Side-chain replacements in a minibinder against a DUF4174 domain

The starting design is a 69-residue minibinder that lays two helices against a DUF4174 domain-containing protein from Gammaproteobacteria. All complexes described here are computer models, and every binding outcome is a prediction drawn from them rather than a measurement.

Target sequence: MRKFLLASLFSTLIGAGSAGAATLDDLQWDYRVIAVFTPTDTAGEQAAGELSNTVGIAGRDIAWFVASPDAMHSNLSQPIERSSITALHDTGGFQAVLVGKDGGVKARQSESLDIKAFFDEIDSMPMRQQEMQQQ

Starting design: SMTEKEARARIRQIVIQIMAPASAAQRKLKAARKLAKDNGLRETEEEIQGIMQETLVIYRALDRLANRL

Co-folded model of the target and the binder:
Amino acid sequence: MRKFLLASLFSTLIGAGSAGAATLDDLQWDYRVIAVFTPTDTAGEQAAGELSNTVGIAGRDIAWFVASPDAMHSNLSQPIERSSITALHDTGGFQAVLVGKDGGVKARQSESLDIKAFFDEIDSMPMRQQEMQQQ
Amino acid sequence: SMTEKEARARIRQIVIQIMAPASAAQRKLKAARKLAKDNGLRETEEEIQGIMQETLVIYRALDRLANRL
């Protein structure tokens, strides 16, 4: 095994794909997280469209993820480890989950995605109020 | 003389003002932990992780206090 080939194999094996995927720990303190779990890919596309079209996501430092059976959508281009996101899902059906910057689950929605309710929850937090005072 | 309501609001503002540097410290500790990990400094990485956990407990206590005030 040539030294150069072994180094190349190790780089590929340890790899940009696996080693480069982010987890929720990597997002902590930089982002709030909205994770949406949908039972169908069509419902997932609808939720992702709603999140994509909502003003105020970036201003609240929100990274969002929509996990459907065959796809994951996000406003971040960096790959995320799917298991890190799906660990938030504690039911068998639709759920939306809000995670604070401290990594704690702050709210869950069981029927449908209500982004305004999540914004109201975020805007009630002491850290968010401090952020708005420093603007 | 300051009312109870006024005193609670003032204390809440002080607590909120402490939370900002506490969260900034966590972001810096996270960067330092990654640097230790990337350079094989396992004892240092573990120590930083412990400090981050202790600071998280304090942060959440401040958050709970601010929400009660």

The binder's Ser23, Gln26 and Arg27, on the first helix, and Leu56 and Tyr59, on the second, surround Trp29 in a loop of the target. Nearby, binder residues Lys30, Arg33 and Arg60 form salt bridges with the target's Asp30, Asp25 and Asp102, respectively. The binder also covers a target helix: Ile16, Met19, Ala66 and Asn67 rest on its Pro126, while Arg12 and Gln13 make hydrogen bonds to its Gln129 and Gln133. Each variant carries one replacement in the binder and is compared with the working design, the best found up to that point.

1. Arginine in place of Tyr59 is strongly disfavored by the calculation. On the second helix, the tyrosine lies against the target's Trp29, Asp102 and Met127, whereas the arginine variant cannot be placed on the target with confidence. Although arginine could in principle pair with the aspartate, a flexible, charged chain is probably a poor substitute for a ring between tryptophan and methionine.

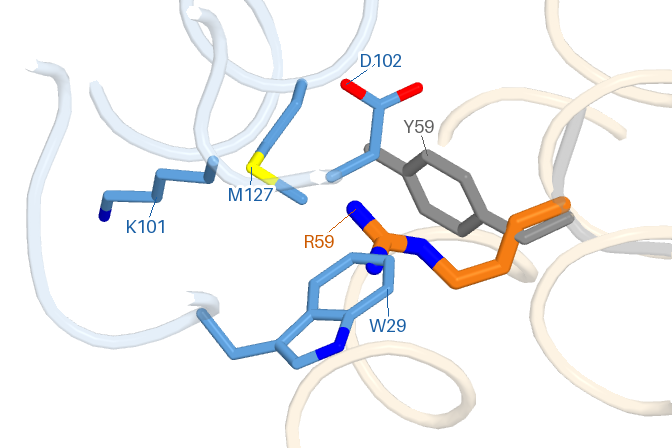
Arginine in place of Tyr59, laid onto the earlier design's pose near Trp29, Lys101, Asp102 and Met127, with the old side chain gray, the new one orange and target residues blue. Only one of the repeated predictions is pictured each time, with dashes for its possible hydrogen bonds; the description keeps to bonds found in a majority of the models.

2. Glutamine in place of Arg33 is expected to reduce affinity. The arginine's salt bridge to the target's Asp25 disappears, and the shorter, neutral glutamine finds no lasting partner. The binder's Lys30 also loses its bridge to Asp30. It gains a hydrogen bond to the backbone of Asp25, and the binder's Asp63 comes to rest on Pro126, but these apparently do not make up for the lost charge pairing.

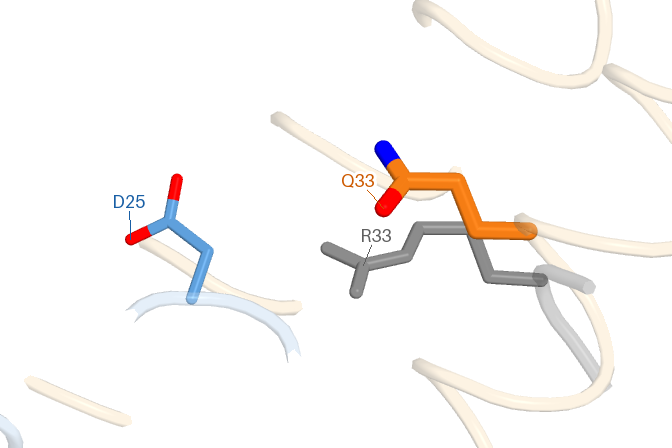
Glutamine in place of Arg33, with the target's Asp25.

3. With leucine in place of Ala20, the score is essentially unchanged. The alanine touches the target's Gln130; the larger leucine meets Met127 instead, as does the binder's neighboring Met19. Meanwhile the binder's Gln13 loses its hydrogen bond to Gln133. Nonpolar gains and a polar loss may cancel, and the starting design remains the working design.

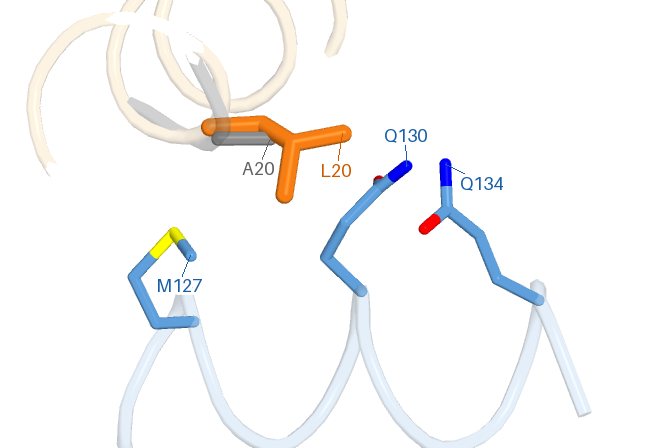
Leucine in place of Ala20, with the old binder laid onto the new pose and the target's Met127, Gln130 and Gln134.

4. Isoleucine in place of Thr55 is superior by the score. Neither residue keeps a steady hold on the target, so the contacts do not explain the gain. Isoleucine generally suits a helix somewhat better than threonine and might steady the segment carrying the binder's Leu56 and Tyr59, but this is conjecture. The variant becomes the working design.

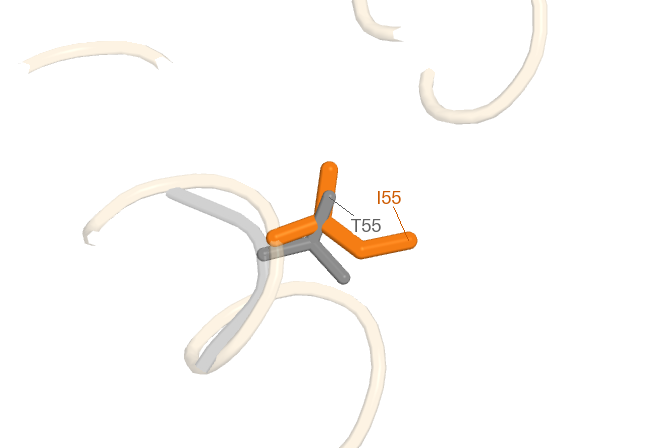
Isoleucine in place of Thr55, with no target residue close enough to be drawn.

5. Glutamate in place of Asp38 leaves the predicted affinity about where it was. The replacement lengthens an acidic side chain on the first helix, but neither version engages the target consistently. Elsewhere, the binder's Arg27 settles against the target's Asp30, without evident benefit. Asp38 is retained.

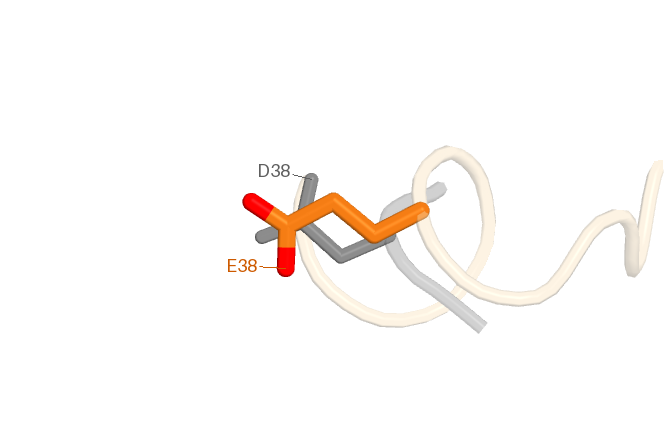
Glutamate in place of Asp38, with no target residue within drawing range.

6. Tyrosine in place of Ser23 is neither favored nor disfavored by the calculation. Serine touches only the target's Trp29. Tyrosine lies against Trp29, Lys101 and Met127 and makes hydrogen bonds to Lys101 and the Trp29 backbone, while the binder's Arg27 gains a salt bridge to Asp30. The cost of accommodating the ring and stripping water from polar groups may offset these additions. A richer set of contacts need not make a better design, and the tyrosine is not kept.

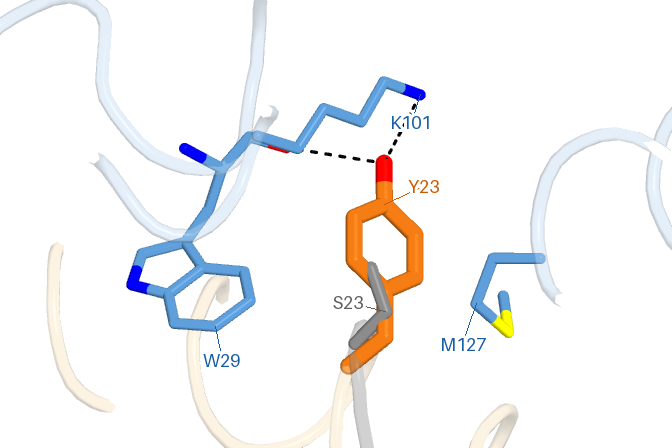
Tyrosine in place of Ser23, with the target's Trp29, Lys101 and Met127.

7. Histidine in place of Arg60 is inferior by the score. From the second helix, arginine grips the target's Asp102 through both a salt bridge and a hydrogen bond to its backbone. Histidine still makes a hydrogen bond to Asp102, but it is shorter and mostly uncharged at neutral pH. The missing salt bridge is a likely source of the penalty.

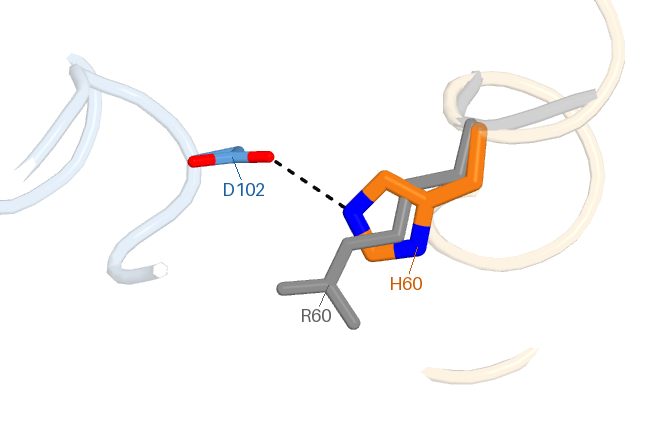
Histidine in place of Arg60, with the old binder laid onto the new pose and the target's Asp102.

8. Lysine in place of Arg60 is also expected to reduce affinity. It preserves the positive charge yet only grazes the target's Asp102, and a new contact between the binder's Arg27 and Asp30 does not rescue it. Charge alone therefore seems insufficient. Arginine's longer reach and broad guanidinium group probably allow it to engage side chain and backbone together.

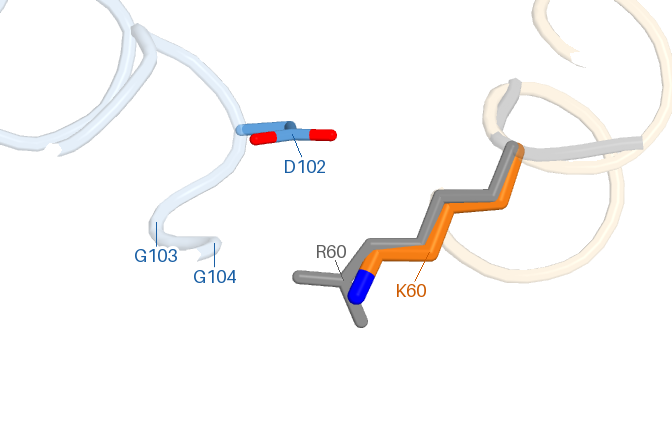
Lysine in place of Arg60, with the target's Asp102, Gly103 and Gly104.

9. Glutamine in place of Asp38 makes little difference to the score. Like aspartate, it has no stable partner on the target. The binder's Arg27 gains a hydrogen bond to the Trp29 backbone and contact with Asp30, to no clear effect. Position 38 appears indifferent to both modest lengthening and loss of charge, and the aspartate stays.

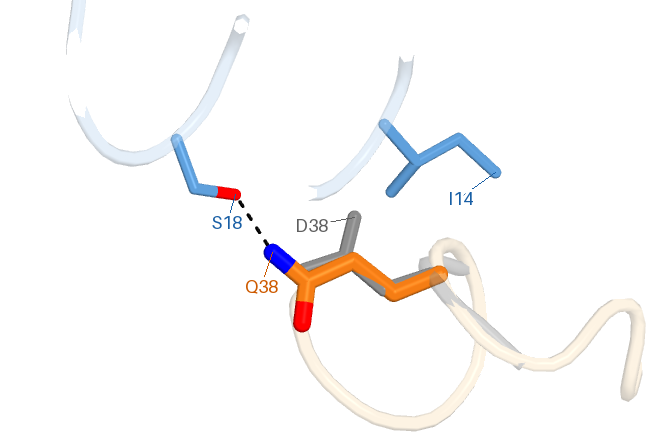
Glutamine in place of Asp38, with the old binder laid onto the new pose and the target's Ile14 and Ser18.

10. Tryptophan in place of Gln26 is expected to reduce affinity sharply. The glutamine sits against the target's Trp29, but with tryptophan here the modeling yields no reliable binding arrangement. Two aromatic rings can stack well when there is room. In this case the bulky newcomer plausibly crowds the space that the target's own ring occupies.

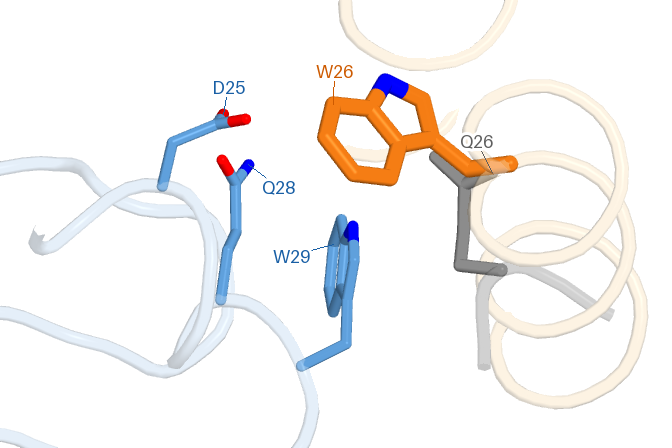
Tryptophan in place of Gln26, with the target's Asp25, Gln28 and Trp29.

11. For arginine in place of Lys34, the calculation shows no real preference. The lysine makes no persistent contact, while arginine reaches from the first helix to form a salt bridge with the target's Asp26. An ion pair at the edge of an interface competes with water and restrains flexible side chains, which may explain why this one adds so little. Lys34 is retained.

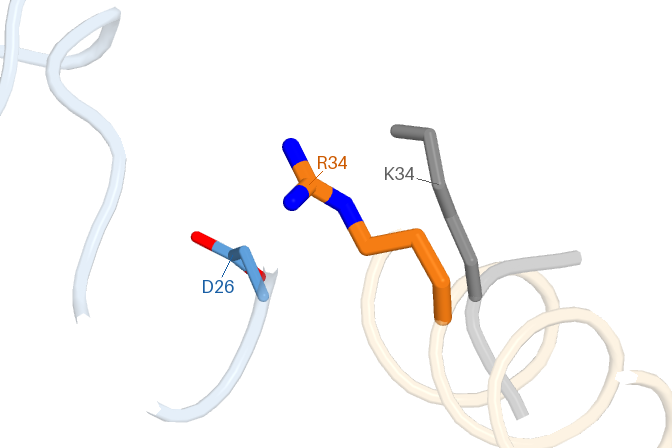
Arginine in place of Lys34, with the target's Asp26.

12. Lysine in place of Arg12 scores about level with the working design. Arginine's hydrogen bond to the target's Gln129 gives way to a glancing touch, and the binder's Arg27 again meets Asp30. The exchange that is costly at position 60 is tolerated here, suggesting that the bond to this neutral partner contributes little. It is not carried forward.

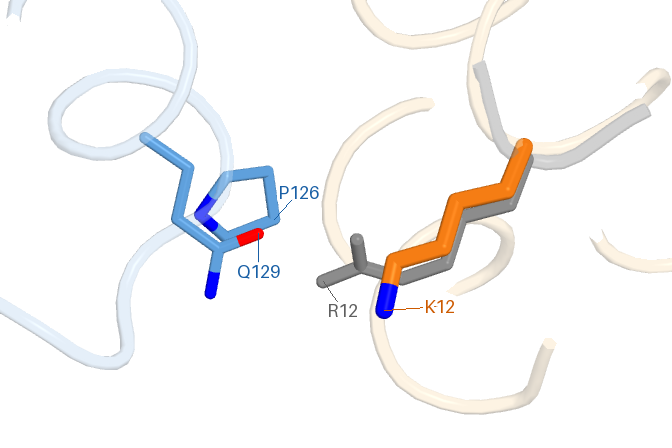
Lysine in place of Arg12, with the target's Pro126 and Gln129.

13. The calculation heavily disfavors tyrosine in place of Arg60. The ring rests against the target's Asp102 but supplies neither the salt bridge nor the backbone hydrogen bond. It fares worse than histidine or lysine, perhaps because it covers a charged group while offering no bond or opposite charge in return.

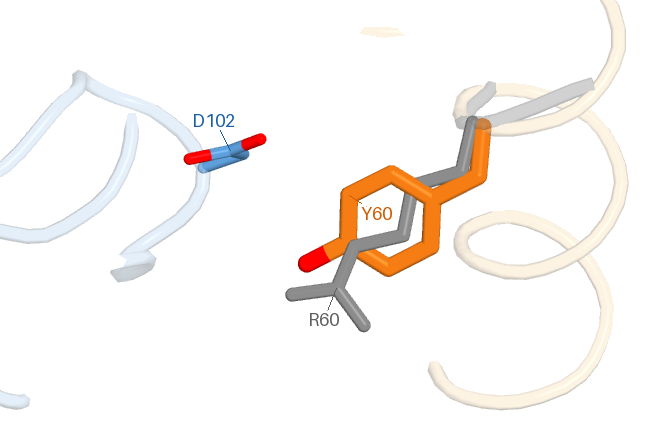
Tyrosine in place of Arg60, with the old binder laid onto the new pose and the target's Asp102.

14. Serine in place of Leu56 is far inferior by the score. Leucine presses its nonpolar side chain against the target's Trp29, which the small, polar serine scarcely reaches. The replacement probably leaves a gap beside the ring and may also loosen the second helix. Contact between the binder's Arg27 and Asp30 appears once more; having accompanied both neutral and unfavorable results, it is a poor guide to quality.

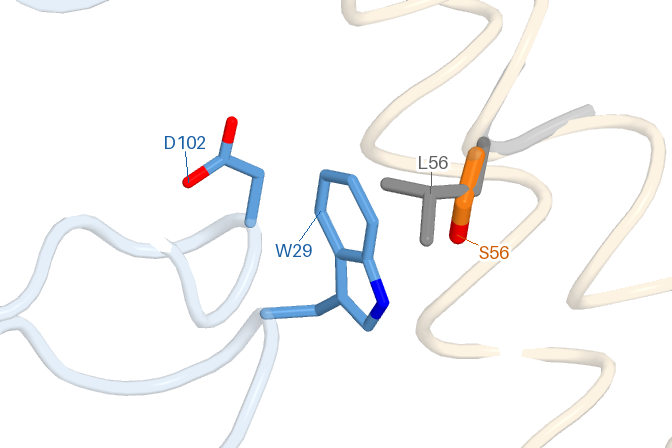
Serine in place of Leu56, with the target's Trp29 and Asp102.

15. Glutamate in place of Ser23 is expected to enhance affinity. It maintains contact with the target's Trp29, although it brings a negative charge close to the target's Glu131. The binder's Met19 moves from Pro126 to Met127, Ala20 also meets Met127, and Arg27 gains a hydrogen bond to the Trp29 backbone. Similar contacts arise in variants that bring no gain, so the cause is uncertain. Glutamate favors helices more than serine or tyrosine does and could pair with Arg27 one turn away, possibly stabilizing this segment. The variant becomes the working design.

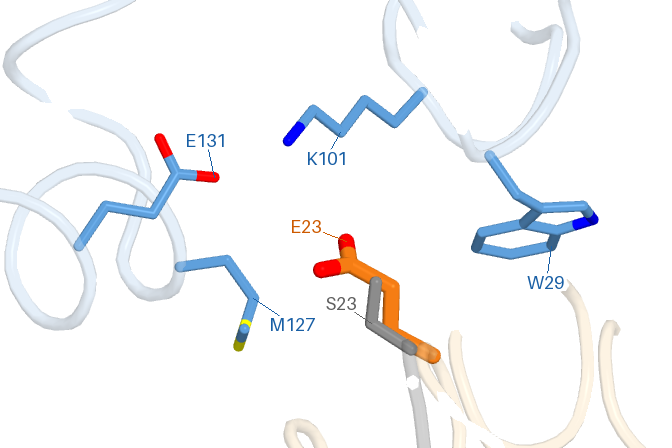
Glutamate in place of Ser23, with the target's Trp29, Lys101, Met127 and Glu131.

16. Valine in place of Ile16 is a near tie by the score. Both branched, nonpolar side chains lie against the target's Pro126 and Gln130, and with valine present the binder's Arg12 also reaches Pro126. The extra carbon of isoleucine seems dispensable, but removing it offers no advantage, so Ile16 stays.

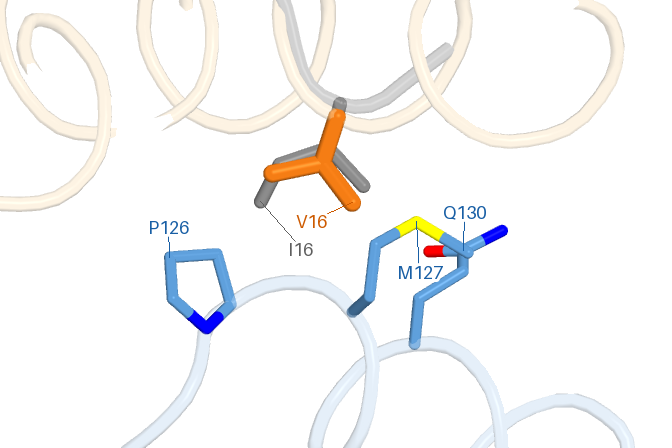
Valine in place of Ile16, with the target's Pro126, Met127 and Gln130.

The best design overall carries isoleucine in place of Thr55 and glutamate in place of Ser23. It is far superior to the starting design by the score, and its interface is predicted with confidence.

Final design: SMTEKEARARIRQIVIQIMAPAEAAQRKLKAARKLAKDNGLRETEEEIQGIMQEILVIYRALDRLANRL

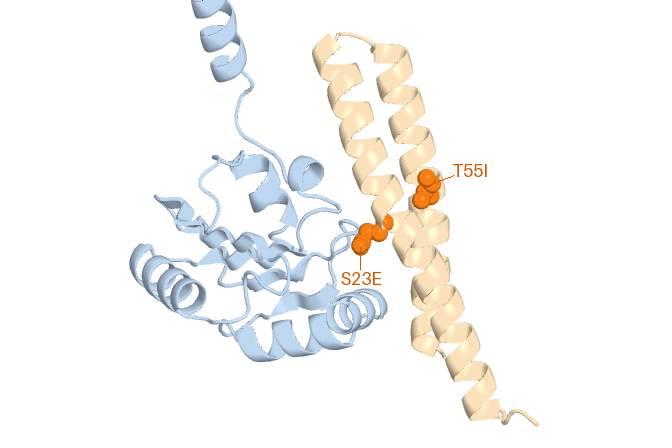
The whole final complex, with the target pale blue, the binder pale orange and the side chains that differ from the start as orange spheres.

For this target, the predictions favor a close fit around Trp29, supplied by an aromatic tyrosine at binder position 59, a nonpolar leucine at 56 and a moderately sized glutamine at 26. They also favor arginine at 60, holding both the side chain and backbone of the target's Asp102, and arginine at 33, paired with its Asp25. The binder's Lys30 adds a salt bridge to Asp30, though its own contribution is untested. Glutamate at 23 and isoleucine at 55 are preferred, possibly for the support they give the binder's helices.

The calculations are more permissive along the target helix bearing Pro126 and Met127, where the replacements tried at binder positions 12, 16 and 20 change little, as do those at 34 and 38. They advise against arginine at 59, a small polar residue at 56, a bulky ring at 26, and giving up the arginine at 33 or 60, even for lysine in the latter case.